# Shaping an antibody against ribonuclease VapC

The target is ribonuclease VapC from Actinomycetes. Its site is mostly helical, with a few loop residues, and mixes hydrophobic and charged side chains.

Target sequence: MLADKSAFEWVLRDDHAAADFAEITSAPGSLVASCHLTALEIGYSARSHQDYLAKITGQKSLVWLPLTEEVMDRALTVQGILAERGGHRLPIPDLIIAATAEVHGATVLHVDSDYQTIAEITGQPQHRLRTS

Starting antibody Fv: VH: QVQLQQSGPRLVRPSQTLSLTCAISGDSVNNEFASQSWIRQSPSRGLEWLGRTVLGIRPWNYYAVSVKSRITVNPDTSRNQFTLQLNSVTPEDTALYYCARATIDFSSATIKHYWGQGTLVTVSS VL: QSALTQPASVSGSPGQSITISCTGTSSDPLGYNVVSWYQQHPDKAPKVLLYDVKPPSSGVSSRFSGSKSGNTASLTISGLQAEDQADYHCSSSGDNSLYVFGGGTKLTVL

A model of the two together, with the target as the first chain:
């Protein structure tokens, strides 16, 4: 599982999301991974240097999926396919996170319909946390 | 390590405003991956959840229907604390009040829960 | 009155398994709600044991398990120990973030 920032945000707001998250993270062989872009987005939300260090240190304890040239090329290809359909304006972080998961064989864990839209093109696995 | 320390009056007169404070150490109140809550407990009604707040870019608040017209939960980032204000109290608001916090622990990808020590508030003349 | 029904007390001997029920009412049915369980020792704040049927964090013994079927949720404590003597509360959280608690159950370890 590659976690998007939206997954971590919704766990605190919605008990269905919290329960779904707890079930996934307790499953045998299940692993929550991060990547540089998810970590950058979490760092963006920090309100002080001390808060930033705590958040980033916590993120560094997770397994990280590398952002490679292949990932970036795939994100660009998916954007091009979206452009053919008039829909190339998805947020750049969502394109890159989805490509990171696809290239490394991970499921995107999220609460953001953009990943469902991307999966309609790529066929990649994605899991939207249950919300009320 | 996150700790919650409660403060506030133990006696409040009917019709006044109950004001309780929860000070956070070891983390910022302005952490968007944390929620802050107030819960109270009385012998007659048991546990009652009063409200939950999440700060950050998209702040979120929810208050229990039973107190919704009278309650405010406010952050104070300069003092790293959050407060409960309950207006127009009656003796039925007599209870043991707890503040609580839930956070994402990114090092383990788990939810952590923290509680204050509790403050017994009596509403009487 | 509490919106969820729990037995007022249950008891068991060390090593036994016990089950505490939490039942919705016609006005506050469980439905698709997330049911959570809390343990509270005397003069202490409640502690979260389960989100729905799974613990939310490490540090909760595997002796605690949950289930939900129809309008009833259950907390099961296996291998009962003296330190399990406490009050146990259920809560239900559903659409529109409505939170309600049961009346609590006092567990006595004999």

Binder residues are marked HC (heavy chain) or LC (light chain), and numbering is sequential along each chain. Structures here are predicted, and every outcome is calculated from them, not measured. Each mutant is built from and compared with the working design, the best so far.

## The heavy-chain loops and their light-chain neighbors

Problem: HC I104 rests against target F8, V11 and L12, and HC A109 against target V32. What follows from HC I104->F with HC A109->L?

Solution: The pair is computed to be strongly unfavorable, and no reliable binding arrangement emerges. Added bulk may crowd this hydrophobic patch, though neither replacement is tested alone.

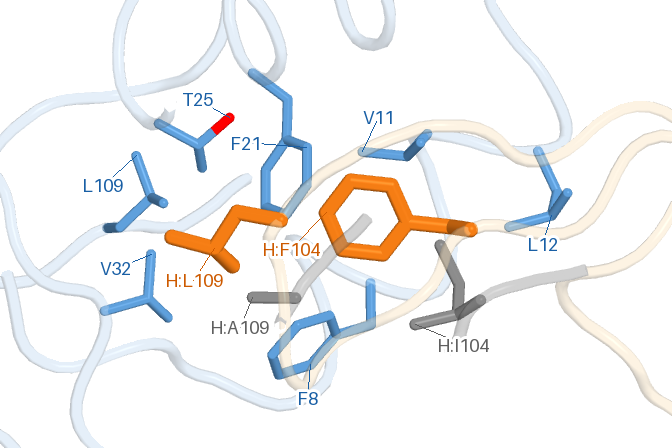
HC I104->F and A109->L are overlaid on the earlier pose near target F8, V11, L12 and V32, with old side chains gray, new ones orange and target residues blue. Dashes in these pictures mark polar contacts in a single prediction; the discussion ignores those that don't recur across predictions.

Problem: LC G31 has no consistent contact, and LC N33 grazes target H16. How do LC G31->R and LC N33->D fare?

Solution: This mutant is computed to be very unfavorable and cannot be placed with confidence. Losing glycine's flexibility might distort the loop, but such sparse contacts explain little.

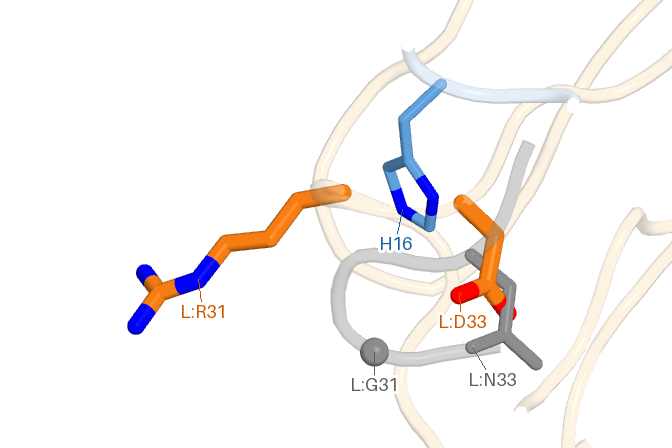
LC G31->R and N33->D are superimposed on the earlier pose beside target H16.

Problem: HC A34 and HC G56 lightly brush target L12 and R47, respectively. What happens with HC A34->T and HC G56->R?

Solution: The computed effect is strongly unfavorable, with the docking left uncertain. Both positions may need small residues, and arginine could also repel target R13.

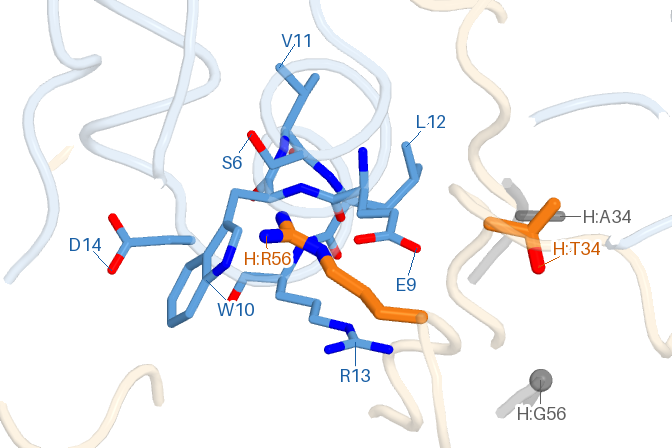
HC A34->T and G56->R are laid over the earlier pose near target E9, L12 and R13.

Problem: HC V54 lies against target L12 and R13, while LC D52 just reaches target A19. What do HC V54->H and LC D52->Y do?

Solution: Together they are computed to be unfavorable. No dependable pose results, perhaps because the rings fit poorly where shorter side chains sit.

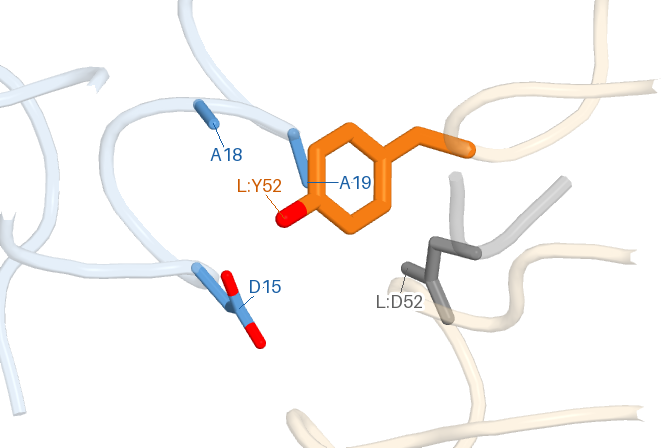
LC D52->Y appears with target D15, A18 and A19.

## The edges of the site

Problem: HC N30 leans on target R47, and LC K54 on target E23. How do HC N30->D and LC K54->R compare?

Solution: The mutant is computed to be favorable and becomes the working design. Both contacts persist and add salt bridges. Aspartate supplies a negative charge for target R47, while arginine probably reaches target E23 more easily than lysine. Either or both could account for the gain.

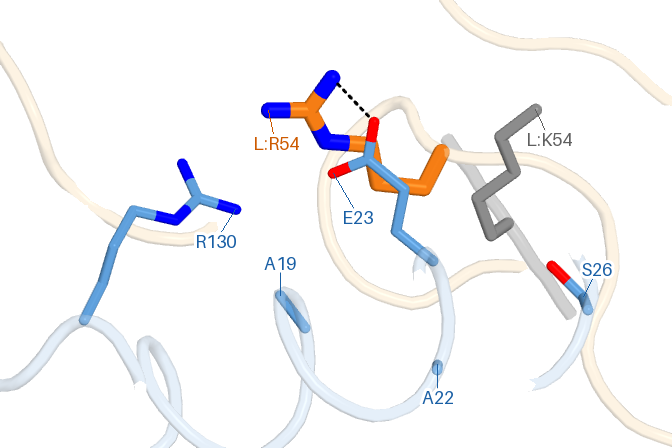
LC K54->R is shown among target A19, A22, E23 and S26.

## Around target F8, L12 and D15

Problem: HC S107 skims target G58, S61 and L62, and LC V34 nestles against target D15, H16 and A19. What comes of HC S107->M with LC V34->N?

Solution: The combination is computed to be highly unfavorable, lacking a credible pose. Methionine may be too long, or polar asparagine may substitute poorly for valine's compact hydrophobic surface.

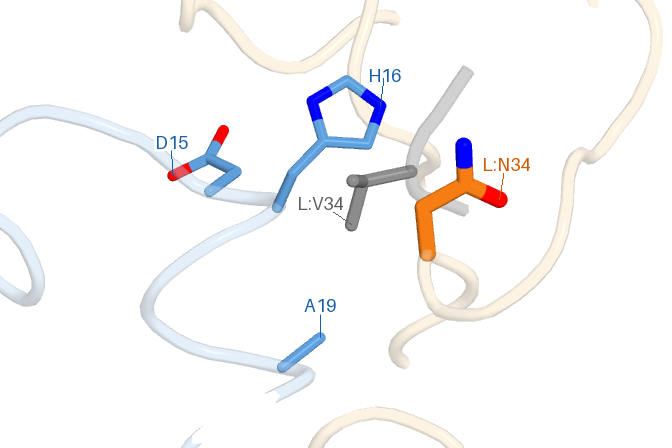
LC V34->N sits beside target D15, H16 and A19.

Problem: HC A102 grazes target L12, which HC I104 contacts along with target F8 and V11. What about HC A102->I with HC I104->L?

Solution: Although both remain hydrophobic, the result is computed to be strongly unfavorable, with no trustworthy placement. Shape probably matters, since one replacement adds volume and the other moves a branch.

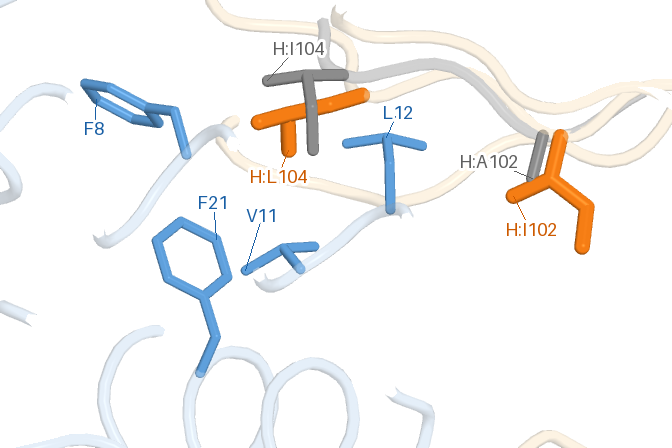
HC A102->I and I104->L appear with target F8, V11, L12 and F21.

Problem: Target D15 forms a salt bridge with HC R52 and a hydrogen bond with LC S93. How do HC R52->K and LC S93->T perform?

Solution: This conservative pair is computed to be very unfavorable, and its contacts cannot be assigned reliably. Lysine keeps the charge and threonine the hydroxyl, which suggests that exact geometry matters here.

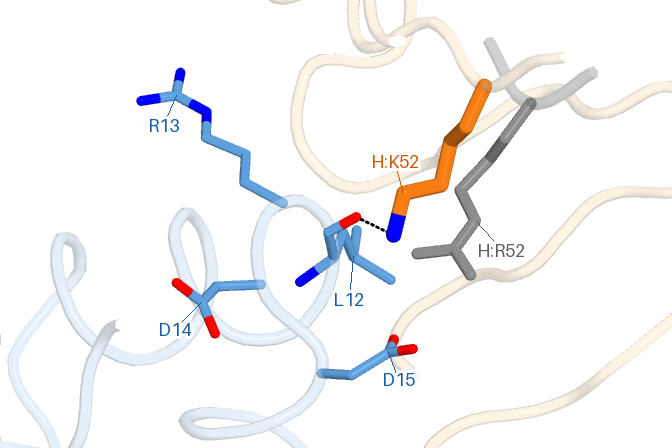
HC R52->K is drawn with target L12, R13, D14 and D15.

Problem: HC R52 pairs with target D15, and HC F106 lies against target F8, I42 and G58. What results from HC R52->E and HC F106->N?

Solution: A strongly unfavorable outcome is computed, with no settled pose. Glutamate would probably repel target D15, while asparagine gives up a broad hydrophobic ring.

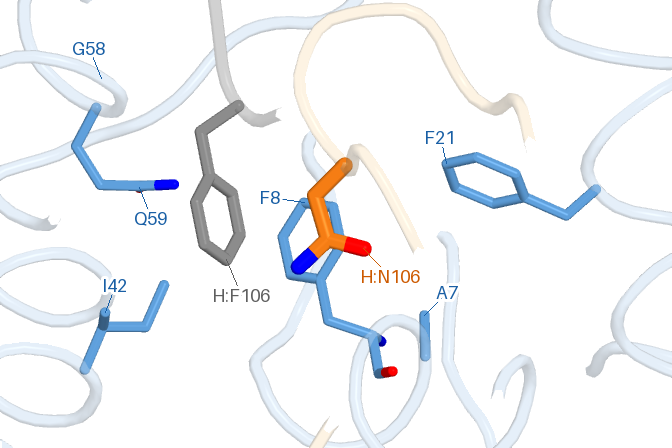
HC F106->N is overlaid on the earlier pose near target F8, I42, G58 and Q59.

Problem: LC S97 has no lasting contact, and LC Y99 only brushes target D15. What is the effect of LC S97->N with LC Y99->R?

Solution: The pair is computed to be favorable, and both join the working design. LC R99 makes a salt bridge with target D15. LC N97 touches target D14 and hydrogen-bonds to target S132 and the D15 backbone. Elsewhere, HC Y62 gains a hydrogen bond to target R13 as HC R58 loses one. A positive charge and an amide plausibly suit this acidic loop, though their contributions cannot be separated.

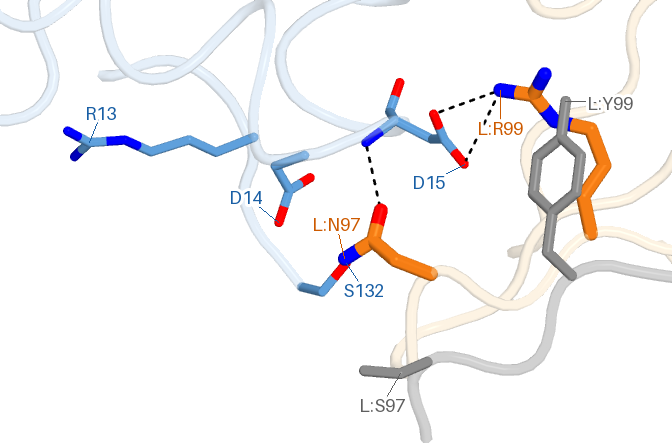
LC S97->N and Y99->R are shown with target R13, D14, D15 and S132.

## Aromatic contacts and the third light-chain loop

Problem: HC F33 touches target K5, F8, E9, I42 and K55, whereas HC A109 meets target V32. How do HC F33->Q and HC A109->F turn out?

Solution: The exchange is computed to be unfavorable. HC F109 spreads across target A3, F8, F21, T25, V32 and L62, but HC Q33 retains only target K55, with a hydrogen bond. HC E32, V54 and W60 also lose contacts. Removing the original ring likely costs more than the new one returns.

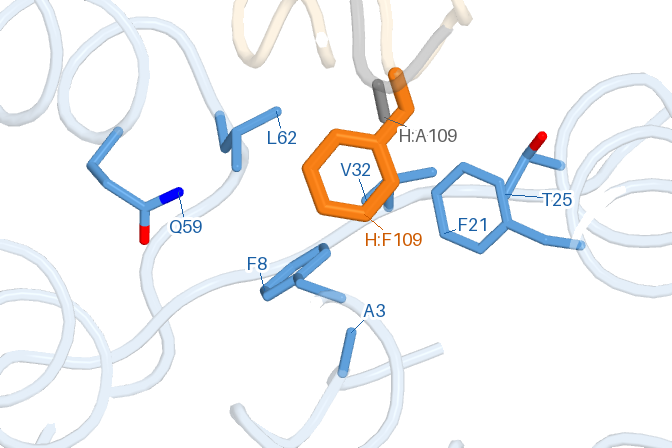
HC A109->F appears among target A3, F8, F21, T25, V32 and L62.

Problem: HC W60 rests on target W10 and R13, and LC S93 hydrogen-bonds to target D15. Where do HC W60->Y and LC S93->Y lead?

Solution: The computed result is unfavorable. HC Y60 keeps target R13 but loses W10. LC Y93 touches target D15, A18 and A19 without the hydrogen bond, and LC V34 loses target D15 and H16. The extra packing apparently fails to cover these losses.

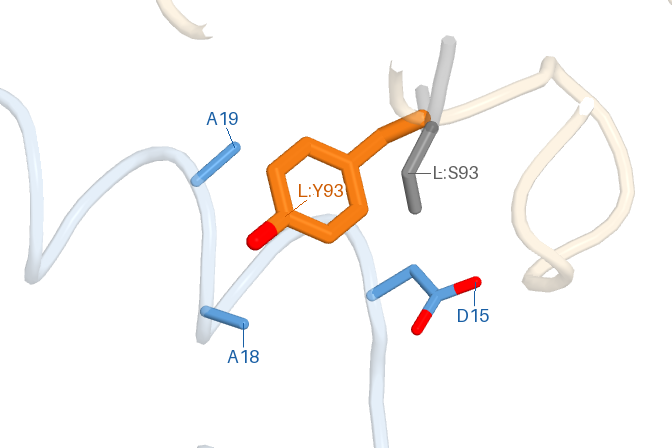
LC S93->Y is shown near target D15, A18 and A19, with the old binder laid onto the new pose.

Problem: HC N31 grazes target K55, and LC S93 still bonds to target D15. What if HC N31->Q accompanies LC S93->Y?

Solution: This pairing is computed to be strongly unfavorable, with no convincing pose. The shared tyrosine is a suspect, but the steeper drop suggests that its companion matters too.

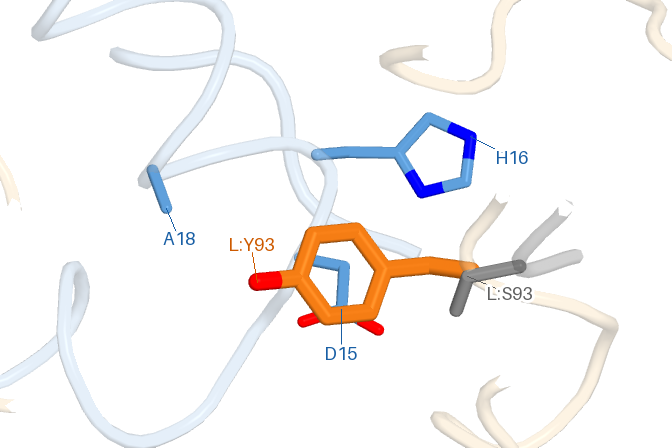
LC S93->Y is superimposed on the earlier pose beside target D15, H16 and A18.

Problem: With HC F106 against target F8, I42 and G58, and LC S93 bonded to target D15, what do HC F106->H and LC S93->R bring?

Solution: They are computed to be highly unfavorable, leaving the placement unresolved. Histidine may be too polar for its patch, and arginine too large for serine's space despite complementing target D15 in charge.

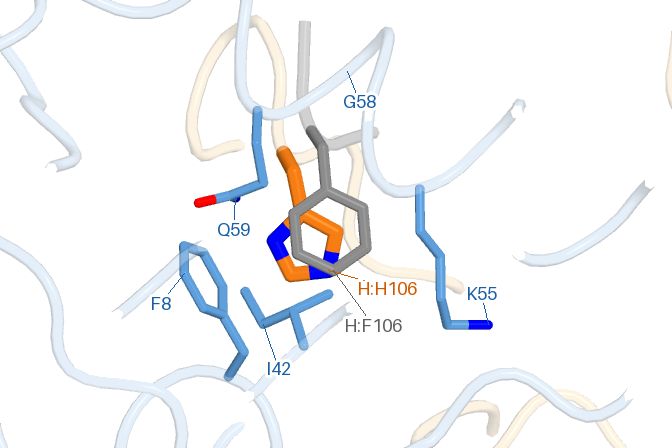
HC F106->H is laid over the earlier pose near target F8, I42, K55 and G58.

## The second light-chain loop and heavy-chain contacts

Problem: HC I111 contacts target V11 and A18, while LC P55 skims target S26. How does a mutant with HC I111->Y and LC P55->M fare?

Solution: It is computed to be unfavorable. HC Y111 meets target V11 and L12, and LC M55 reaches target A22. Despite some gains elsewhere, LC Y32 loses its hydrogen bond to target H16, and LC V34 leaves target A19. These mixed changes offer no clear explanation.

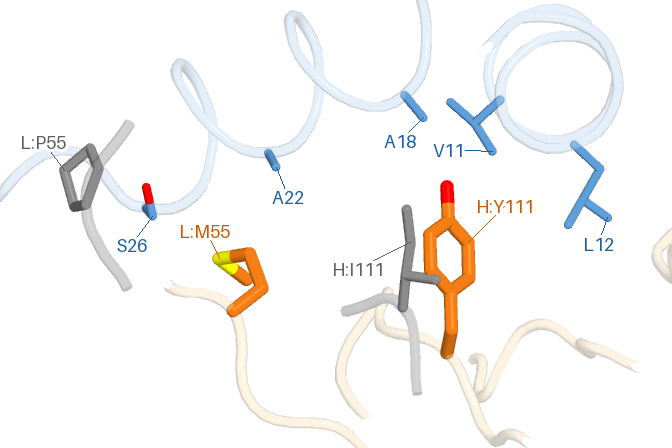
HC I111->Y and LC P55->M appear with target V11, L12, A18, A22 and S26.

Problem: HC N31 lightly touches target K55, and LC P56 has no regular target partner. What follows from HC N31->D with LC P56->A?

Solution: The mutant is computed to be favorable, and both replacements are kept. HC D31 forms a salt bridge with target K55, despite the like charge of nearby target D51. HC S28 and D30 gain contacts with target R47. LC A56 still has no partner, so the salt bridge is the likelier cause, although removing proline could act indirectly.

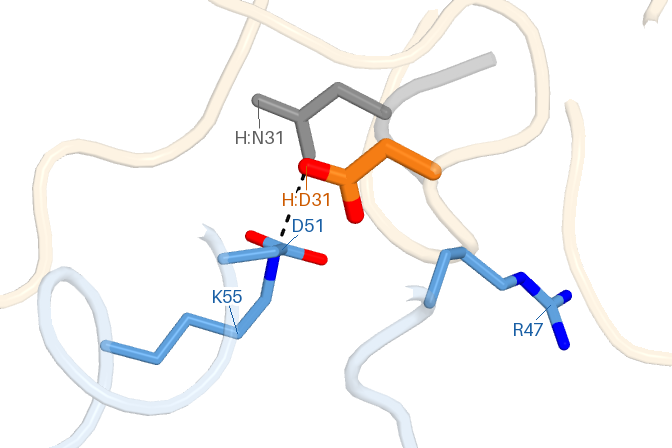
HC N31->D is drawn with target R47, D51 and K55.

## The whole interface

The best design carries HC N30->D and N31->D with LC K54->R, P56->A, S97->N and Y99->R. It is computed to be far more favorable than the start, with moderate confidence in its predicted interface.

Final sequence: VH: QVQLQQSGPRLVRPSQTLSLTCAISGDSVDDEFASQSWIRQSPSRGLEWLGRTVLGIRPWNYYAVSVKSRITVNPDTSRNQFTLQLNSVTPEDTALYYCARATIDFSSATIKHYWGQGTLVTVSS VL: QSALTQPASVSGSPGQSITISCTGTSSDPLGYNVVSWYQQHPDKAPKVLLYDVRPASSGVSSRFSGSKSGNTASLTISGLQAEDQADYHCSSSGDNNLRVFGGGTKLTVL

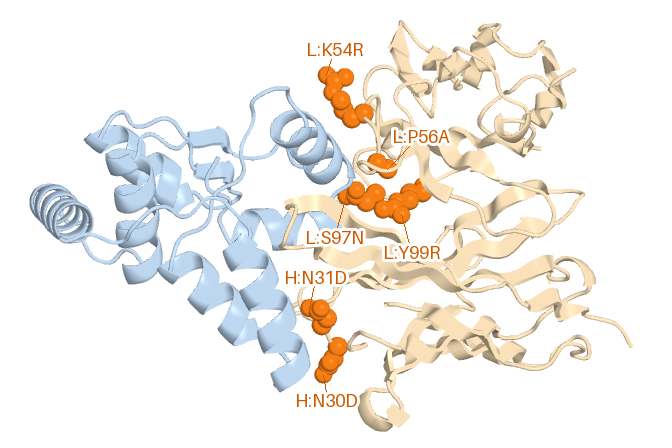
The final complex shows the target in pale blue and the binder in pale orange, with side chains that differ from the start as orange spheres.

The predictions favor keeping a closely fitted hydrophobic center: phenylalanines at HC 33 and 106 against target F8 and I42, branched HC V54, I104 and I111 along target V11 and L12, and HC W60 on target W10 and R13.

Around it, they favor complementary charges: aspartates at HC 30 and 31 for target R47 and K55, and arginines at LC 54 and 99 for target E23 and D15. The target stretch from L12 to D15 also appears to suit hydrogen bonds from HC R52, LC N97 and a small LC S93.

Since the replacements come in pairs, these individual preferences remain inferences. The predictions argue against making the central phenylalanines polar, reshaping HC I104, replacing HC R52 or enlarging LC S93, even when the new side chain looks chemically similar.